# Reading a nanobody's interface with a yeast rhodanese domain

The target, a rhodanese domain-containing protein from Saccharomycetales: MSKPTVISPAILKSWLDSPSATLKVVVIDVRDEDRYGGHIRNSVNVPSSTFISAIPNLADQLQQTQARRIVFHCQLSQVRGPSCAGAYFRHIYGTPLQQEQEIYILQGGFSEWARQYGRENSVTENYKPQLYEQL

The starting binder, a 119-residue nanobody: QVQLAETGGGLVQPGGARTLSCAASESIYSMLRLGWYRQAPGKPRELVAEIDLVDRTNYGDSLKGRFTISRDNAANTVNLQMNNLAPEDTALYYCNALAFGGPIQVDYWGQGTQVTVSS

Co-folded model of the target and the binder:
């Protein structure tokens, strides 16, 4: 498994629209107190402020779910998302999970996701347009 | 694919306590989220409590901190401790799990257990 890979919202959307039993997707939202105005449907929130201490438990439980594609994001995916994805990758490096899991970063974070898919209830929950569609 | 079975319901006096238990047909560690919901007659189903992959808990606002969700690893159950019960807590209580049902993530539900707080 190579280093974490950046993917577009459209790619993640296509995975969520056409699920695969062998390429199960779990989205990890590492936003902290700024996690408001919606989230990607069924995503798991593991705040960046406590992410490092959560990694061992998260990795064990993701293994139990047989998740294959682990997609990390924050609000913009410029700092927290990539940092958490990197820390997670380092945890699984040299273990069996490295060969079982693919680590991704969602380009543009929730902000870009909301711009494209915020109003689509099939992939976005609890969306509040006033928080993402105002100046 | 995932089967959930609630136990522990019944009639309880005001001010009383009760523990609900939800047994799962698969390991609770393979589940993305576990929770309890309730529905009183003529009302929408509402969140009571949930617990996620990293054991973070969330509770419905109407519960005022009286309820506690927990996992029991040995029994493979998710439990709801309810304290200081009042007539407004009367409802059908449902166990919920979010898990993979083949390729997709699916919410699985139990059949529910009735809790009735006498007036």
């Amino acid at each position: 498994m190579s280093k974490p890979t950046v993917i577009s919202p459209a790619i993640l959307k296509s995975w969520l629209d056409s699920p695969s039993a062998t390429l199960k997707v779990v989205v990890i939202d590492v936003r902290d107190e700024d996690r408001y105005g919606g989230h990607i449907r069924n995503s798991v929130n593991v705040p960046s402020s406590t992410f490092i201490s959560a990694i061992p438990n998260l990795a064990d439980q993701l293994q139990q779910t047989q998740a294959r594609r682990i997609v990390f994001h924050c609000q913009l995916s410029q700092v927290r998302g990539p940092s958490c994805a990197g820390a997670y990758f380092r945890h699984i490096y040299g273990t069996p999970l490295q060969q079982e899991q693919e680590i991704y970063i969602l380009q543009g974070g929730f902000s870009e996701w909301a711009r494209q898919y915020g109003r689509e209830n099939s992939v976005t929950e609890n969306y509040k347009p006033q928080l993402y569609e105002q100046l | 694919q995932v089967q959930l079975a609630e136990t522990g319901g019944g009639l309880v006096q005001p001010g009383g306590a009760r523990t609900l238990s939800c047994a799962a047909s698969e390991s609770i560690y393979s589940m993305l989220r576990l929770g309890w919901y309730r529905q009183a007659p003529g009302k929408p189903r509402e969140l009571v409590a949930e617990i996620d992959l990293v054991d973070r808990t969330n509770y419905g606002d109407s519960l005022k901190g009286r309820f506690t969700i927990s996992r029991d690893n040995a029994a493979n159950t998710v439990n709801l401790q309810m304290n200081n019960l009042a007539p407004e807590d009367t409802a059908l209580y449902y166990c919920n799990a979010l898990a993979f049902g083949g390729p997709i993530q699916v919410d699985y539900w139990g059949q529910g257990t009735q809790v009735t707080v006498s007036s």

The site on the target includes a helical face from A54 to T65, strands at V25–V26 and V44–V46, and the stretch from P19 to K24. Numbering runs sequentially along each chain, with no antibody scheme. All structures here are computed, and every verdict on binding is a prediction drawn from a modelled interface, never a measurement. Each step changes the incumbent, the best design so far, and is compared with it.

## CDR3 and the stretch from P19 to V25

Step 1. What happens with R to L at position 33, in CDR1, together with Q to D at position 105, in CDR3?

Result: a large predicted loss, so the starting design stays. Binder Q105 hydrogen-bonds to the target's N42 and V25 backbone, while binder R33 only grazes N42. The variant has no reliable docked position. Shorter, charged aspartate may fail to replace glutamine's bonds, but either change could be responsible.

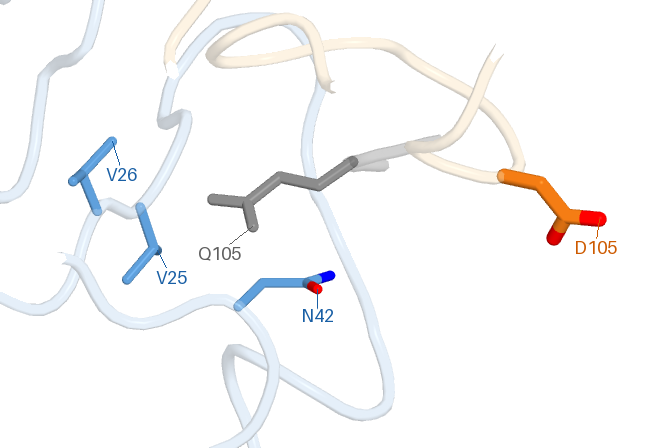
Q to D at position 105, overlaid on the earlier pose near target V25, V26 and N42, with the old side chain gray, the new one orange and target residues blue. Each close-up shows one of several predicted models, with close polar atoms joined by dashes; the description keeps to bonds found in a majority of the models.

Step 2. How does P to Q at position 103, in CDR3, fare?

Result: the variant is far more likely to bind, by the model, and becomes the incumbent. Proline rests against target P19, S20 and A21. Glutamine instead meets T22 and hydrogen-bonds to the L23 backbone, which proline's side chain cannot do. Binder R33 and F100 also gain contacts, though binder L53 loses a backbone bond, so the benefit may partly reflect a resettled interface.

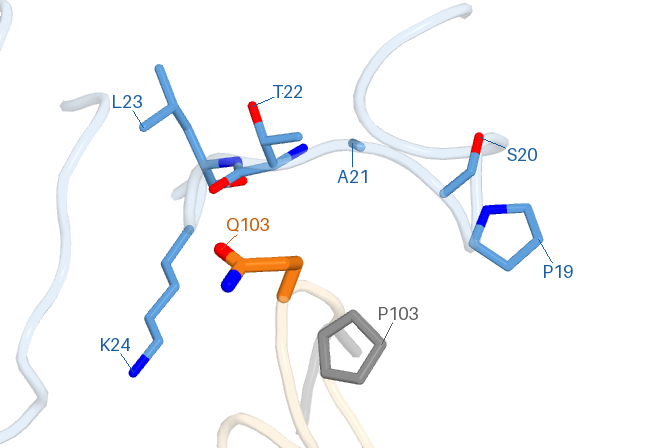
P to Q at position 103, beside target P19 through K24.

## CDR1 and CDR2 across strand and helix

Step 3. What follows from two CDR2 changes, D to H at position 52 and R to Y at position 56?

Result: the pair comes out ahead in the prediction and is carried forward. Aspartate hardly reaches target V44, whereas histidine lies against V44 and N45 and bonds to the N45 backbone. Tyrosine keeps arginine's contact with target P47 and adds N45. Binder Y29 also gains a hydrogen bond to target D60, while the recent gains at binder R33 and F100 disappear. Flat rings plausibly suit this strand, but this step cannot divide the credit.

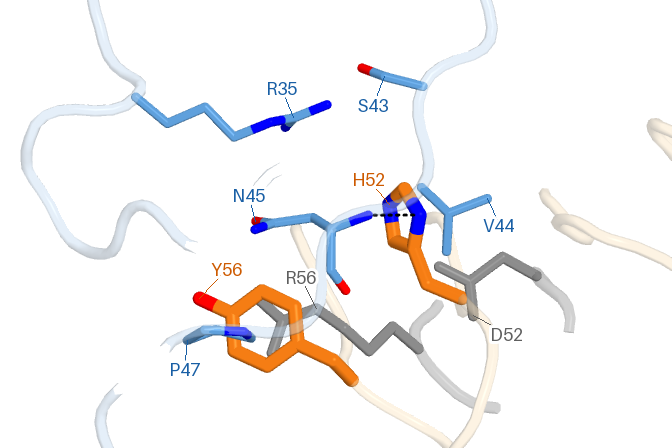
D to H at position 52 and R to Y at position 56, near target V44, N45 and P47.

Step 4. What does Y to H at position 29, in CDR1, do?

Result: the calculation disfavors it, and tyrosine stays. Histidine still hydrogen-bonds to target D60 and touches Q61 and Q64, but loses tyrosine's packing against D60 and the backbone bond with Q61. The smaller ring probably covers too little helix.

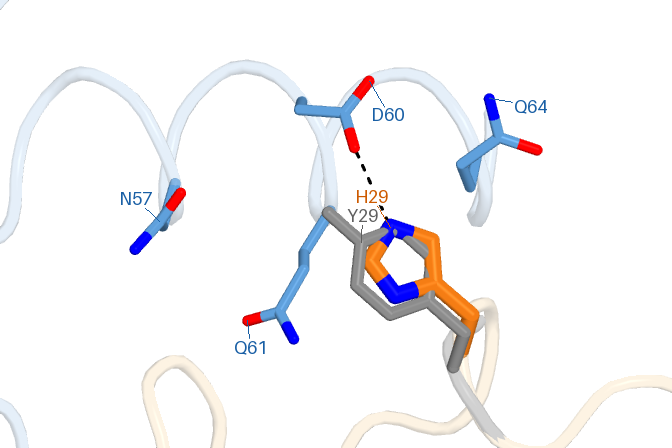
Y to H at position 29, facing target D60, Q61 and Q64.

Step 5. How about Y to T at position 29 with L to Y at position 53, in CDR2?

Result: this pair falls far behind in the prediction and is dropped. Threonine trades all of tyrosine's contacts for a hydrogen bond to target Q64. Binder Y53 keeps leucine's neighbors, target V44, L58, Q61 and L62, and adds I28 and a bond to T65. Lost helix coverage or crowding by the new ring could explain the loss; the two are not separated.

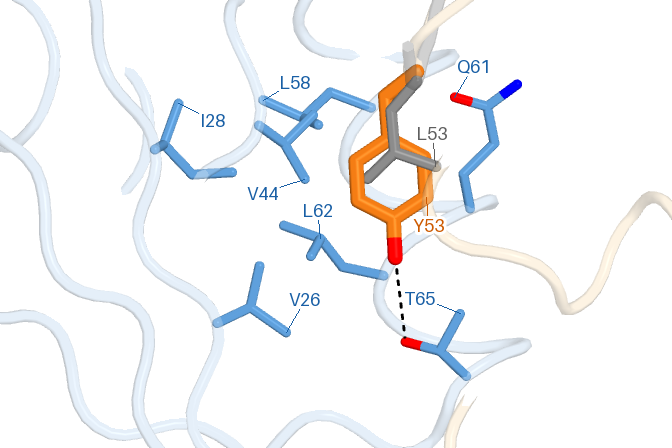
L to Y at position 53, among target I28, V44, L58, Q61, L62 and T65.

Step 6. What comes of V to G at position 54 and N to E at position 58, both in CDR2?

Result: the prediction is about level, and the incumbent stands. Glycine retains the backbone bond with target Q61 but gives up valine's contacts with target V46, A54, N57 and L58. Glutamate forms a salt bridge with target R35, which asparagine only brushes. The effects may cancel, or both may be small.

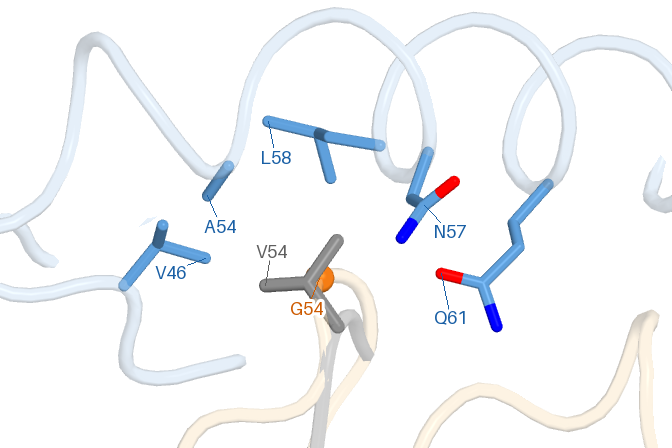
V to G at position 54, near target V46, A54, N57, L58 and Q61.

## Around the target's K24, V25 and V26

Step 7. What is the effect of Q to Y at position 105?

Result: it is predicted to be harmless but no real help, so glutamine stays. Tyrosine preserves the hydrogen bond to the target's V25 backbone and adds contact with N42. The position apparently accepts quite different shapes that can donate this bond.

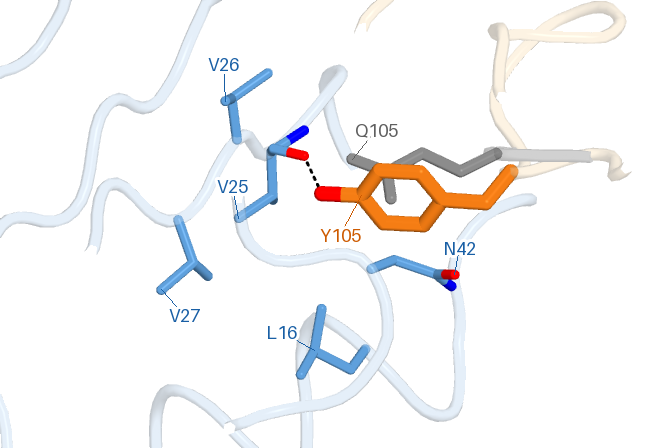
Q to Y at position 105, beside target V25, V26 and N42.

Step 8. Where does L to K at position 32, in CDR1, lead?

Result: lysine is strongly disfavored by the calculation and is discarded. Leucine sits against target V26 and T65; with lysine, the model finds no convincing arrangement of the complex. Burying a charge on this largely nonpolar patch is the likely problem.

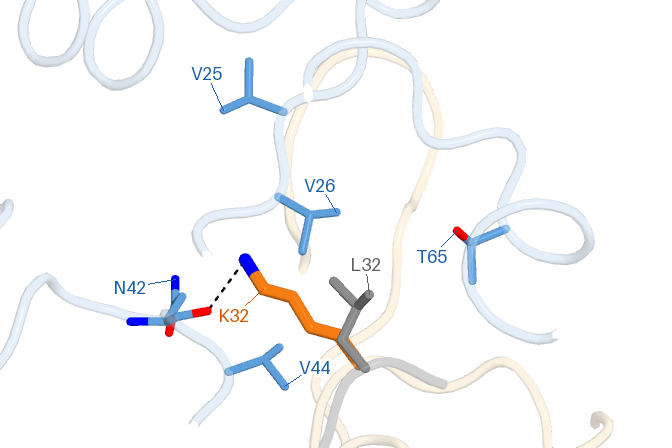
L to K at position 32, near target V26, V44 and T65.

Step 9. What does the model make of F to Y at position 100, in CDR3?

Result: a predicted loss, leaving phenylalanine in place. Both rings touch target K24 and T65, but tyrosine loses V26 while bonding to the V25 backbone. Binder Q105 gains a bond to target N42, and binder Q103 loses one to the K24 backbone. The new polar contacts seem a poor exchange for nonpolar packing.

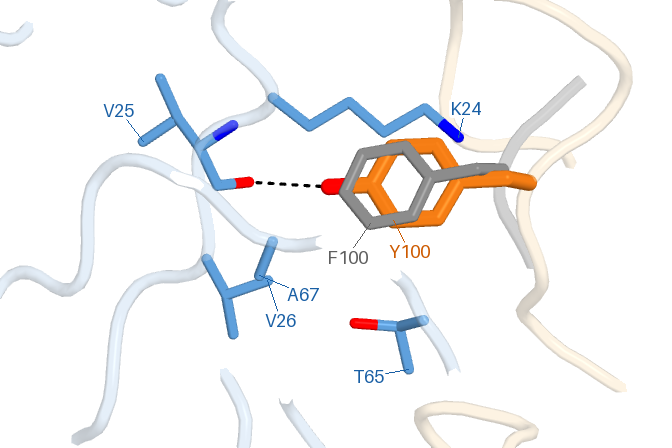
F to Y at position 100, among target K24, V25, V26 and T65.

Step 10. What about Q to N at position 103?

Result: the calculation sees little difference, and glutamine is kept. In the incumbent, glutamine touches target K24 and bonds to its backbone. Asparagine touches L23 and K24 and bonds to the A21 backbone instead. This stretch seems to offer partners for an amide of either length.

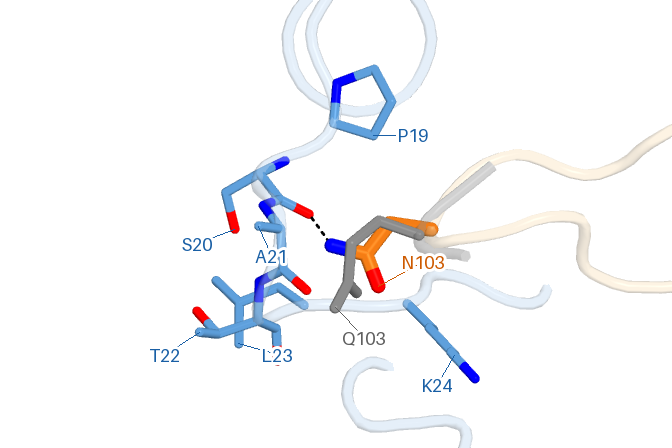
Q to N at position 103, alongside target A21, L23 and K24.

## CDR2 beside V46 and P47

Step 11. How does V to A at position 54 turn out?

Result: alanine is predicted to be helpful and joins the incumbent. It keeps contact with the target's A54 and L58 and the backbone bond with Q61, while shedding V46 and N57. The contacts alone do not explain the gain. A methyl group may fit more easily than branched valine while keeping some packing that glycine lacks, though glycine was tried only alongside another change.

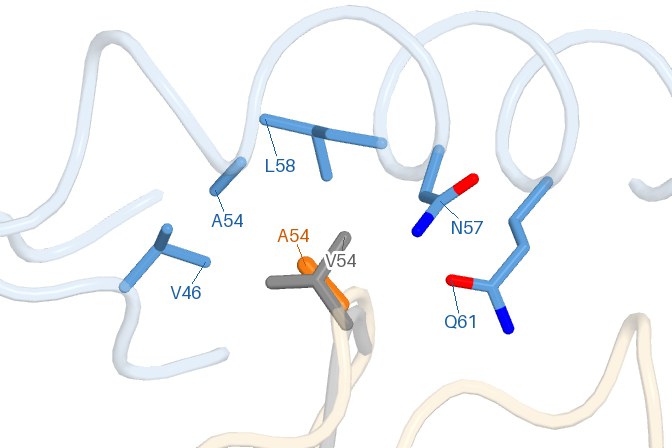
V to A at position 54, near target V46, A54, N57, L58 and Q61.

Step 12. What happens with Y to E at position 56?

Result: the variant is less likely to bind, by the model, and is set aside. Glutamate keeps target P47, reaches V46 and hydrogen-bonds to T50, but leaves N45. Binder S30 also loses target T65, and binder A54 loses target L58. A flexible, charged chain probably covers this surface less well than a ring.

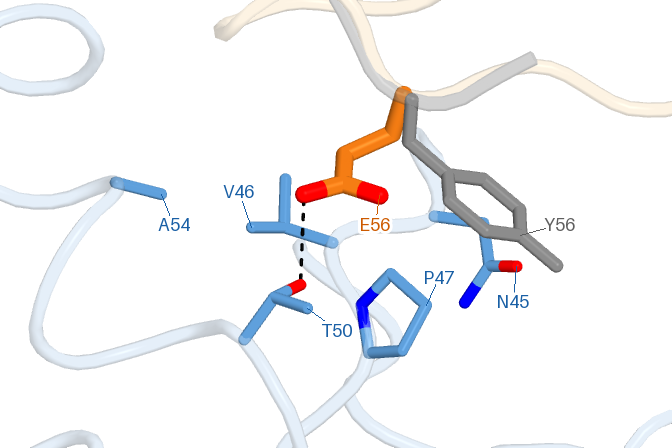
Y to E at position 56, near target N45, V46, P47 and T50.

Step 13. And Y to R at position 56, restoring the original residue?

Result: the calculation disfavors arginine, so tyrosine remains. Arginine touches target N45 and P47 and even hydrogen-bonds to N45, but binder A54 again loses target L58. With H52 held constant, this comparison supports tyrosine in its own right, perhaps because it helps seat the neighboring loop residues.

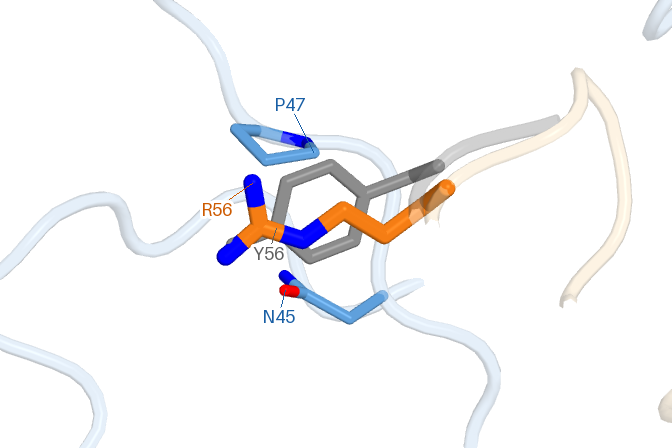
Y to R at position 56, beside target N45 and P47.

## The helix end at Q64 and T65

Step 14. What does Y to L at position 29 bring?

Result: leucine comes out behind in the prediction and is not adopted. It touches only target Q64, giving up tyrosine's packing and hydrogen bonds at D60 and Q61. As with histidine, reduced helix coverage is a plausible cause.

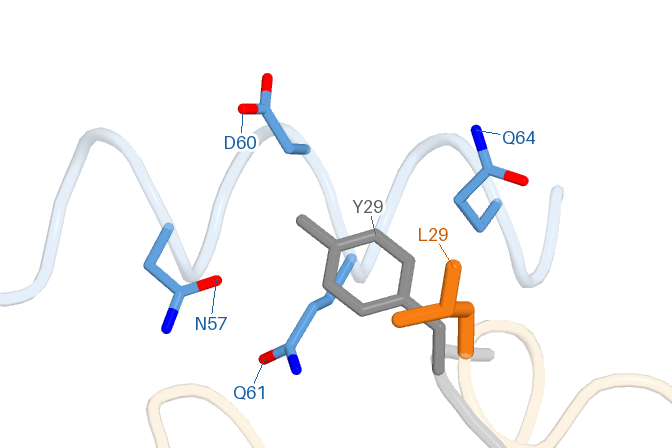
Y to L at position 29, facing target D60, Q61 and Q64.

Step 15. How does F to L at position 100 compare?

Result: the change is predicted to be harmful, and the incumbent holds. Leucine keeps target K24 and T65 and adds A67, but loses V26, despite new bonds from binder G101 and Q105. Both replacements at position 100 lose V26, suggesting that this contact matters.

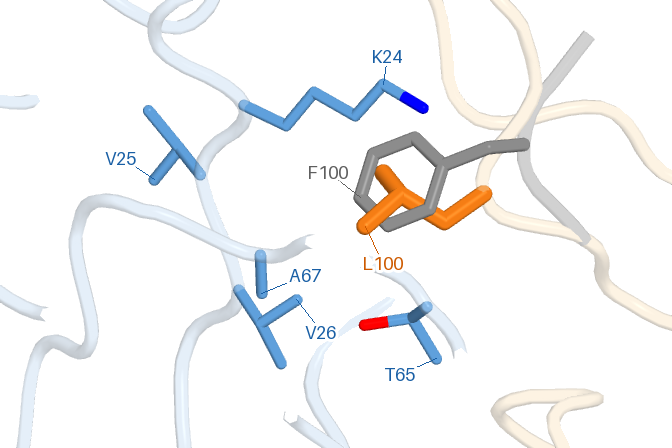
F to L at position 100, among target K24, V26, T65 and A67.

## What the target wants

The best design is the one from step 11: QVQLAETGGGLVQPGGARTLSCAASESIYSMLRLGWYRQAPGKPRELVAEIHLADYTNYGDSLKGRFTISRDNAANTVNLQMNNLAPEDTALYYCNALAFGGQIQVDYWGQGTQVTVSS

It carries H52, A54, Y56 and Q103. It is far more likely to bind than the start, by the model, and its interface is predicted with confidence.

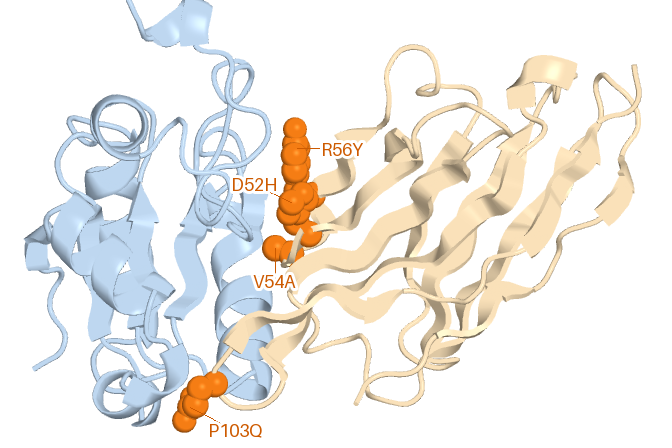
The whole final complex, with the target pale blue, the binder pale orange and side chains that differ from the start as orange spheres.

The predictions favor a nonpolar center, with binder L32 and F100 against target V26 and binder L53 among target V44, L58 and L62. On the flanks they favor tyrosines: binder Y29 along target D60, Q61 and Q64, and binder Y56 over target N45 and P47. Small alanine is preferred to valine at position 54. Binder H52 bonds to the target's N45 backbone, although its own contribution is never isolated.

In CDR3, the calculation favors an amide over proline at position 103, though Q103 shows no clear contact in the final model. It accepts glutamine or tyrosine at 105 as a donor to the target's V25 backbone.

The predictions argue against lysine at 32, charged replacements at 56, smaller residues at 29, and changes at 100 that give up target V26. An added hydrogen bond is no assurance of a predicted gain when packing is lost with it.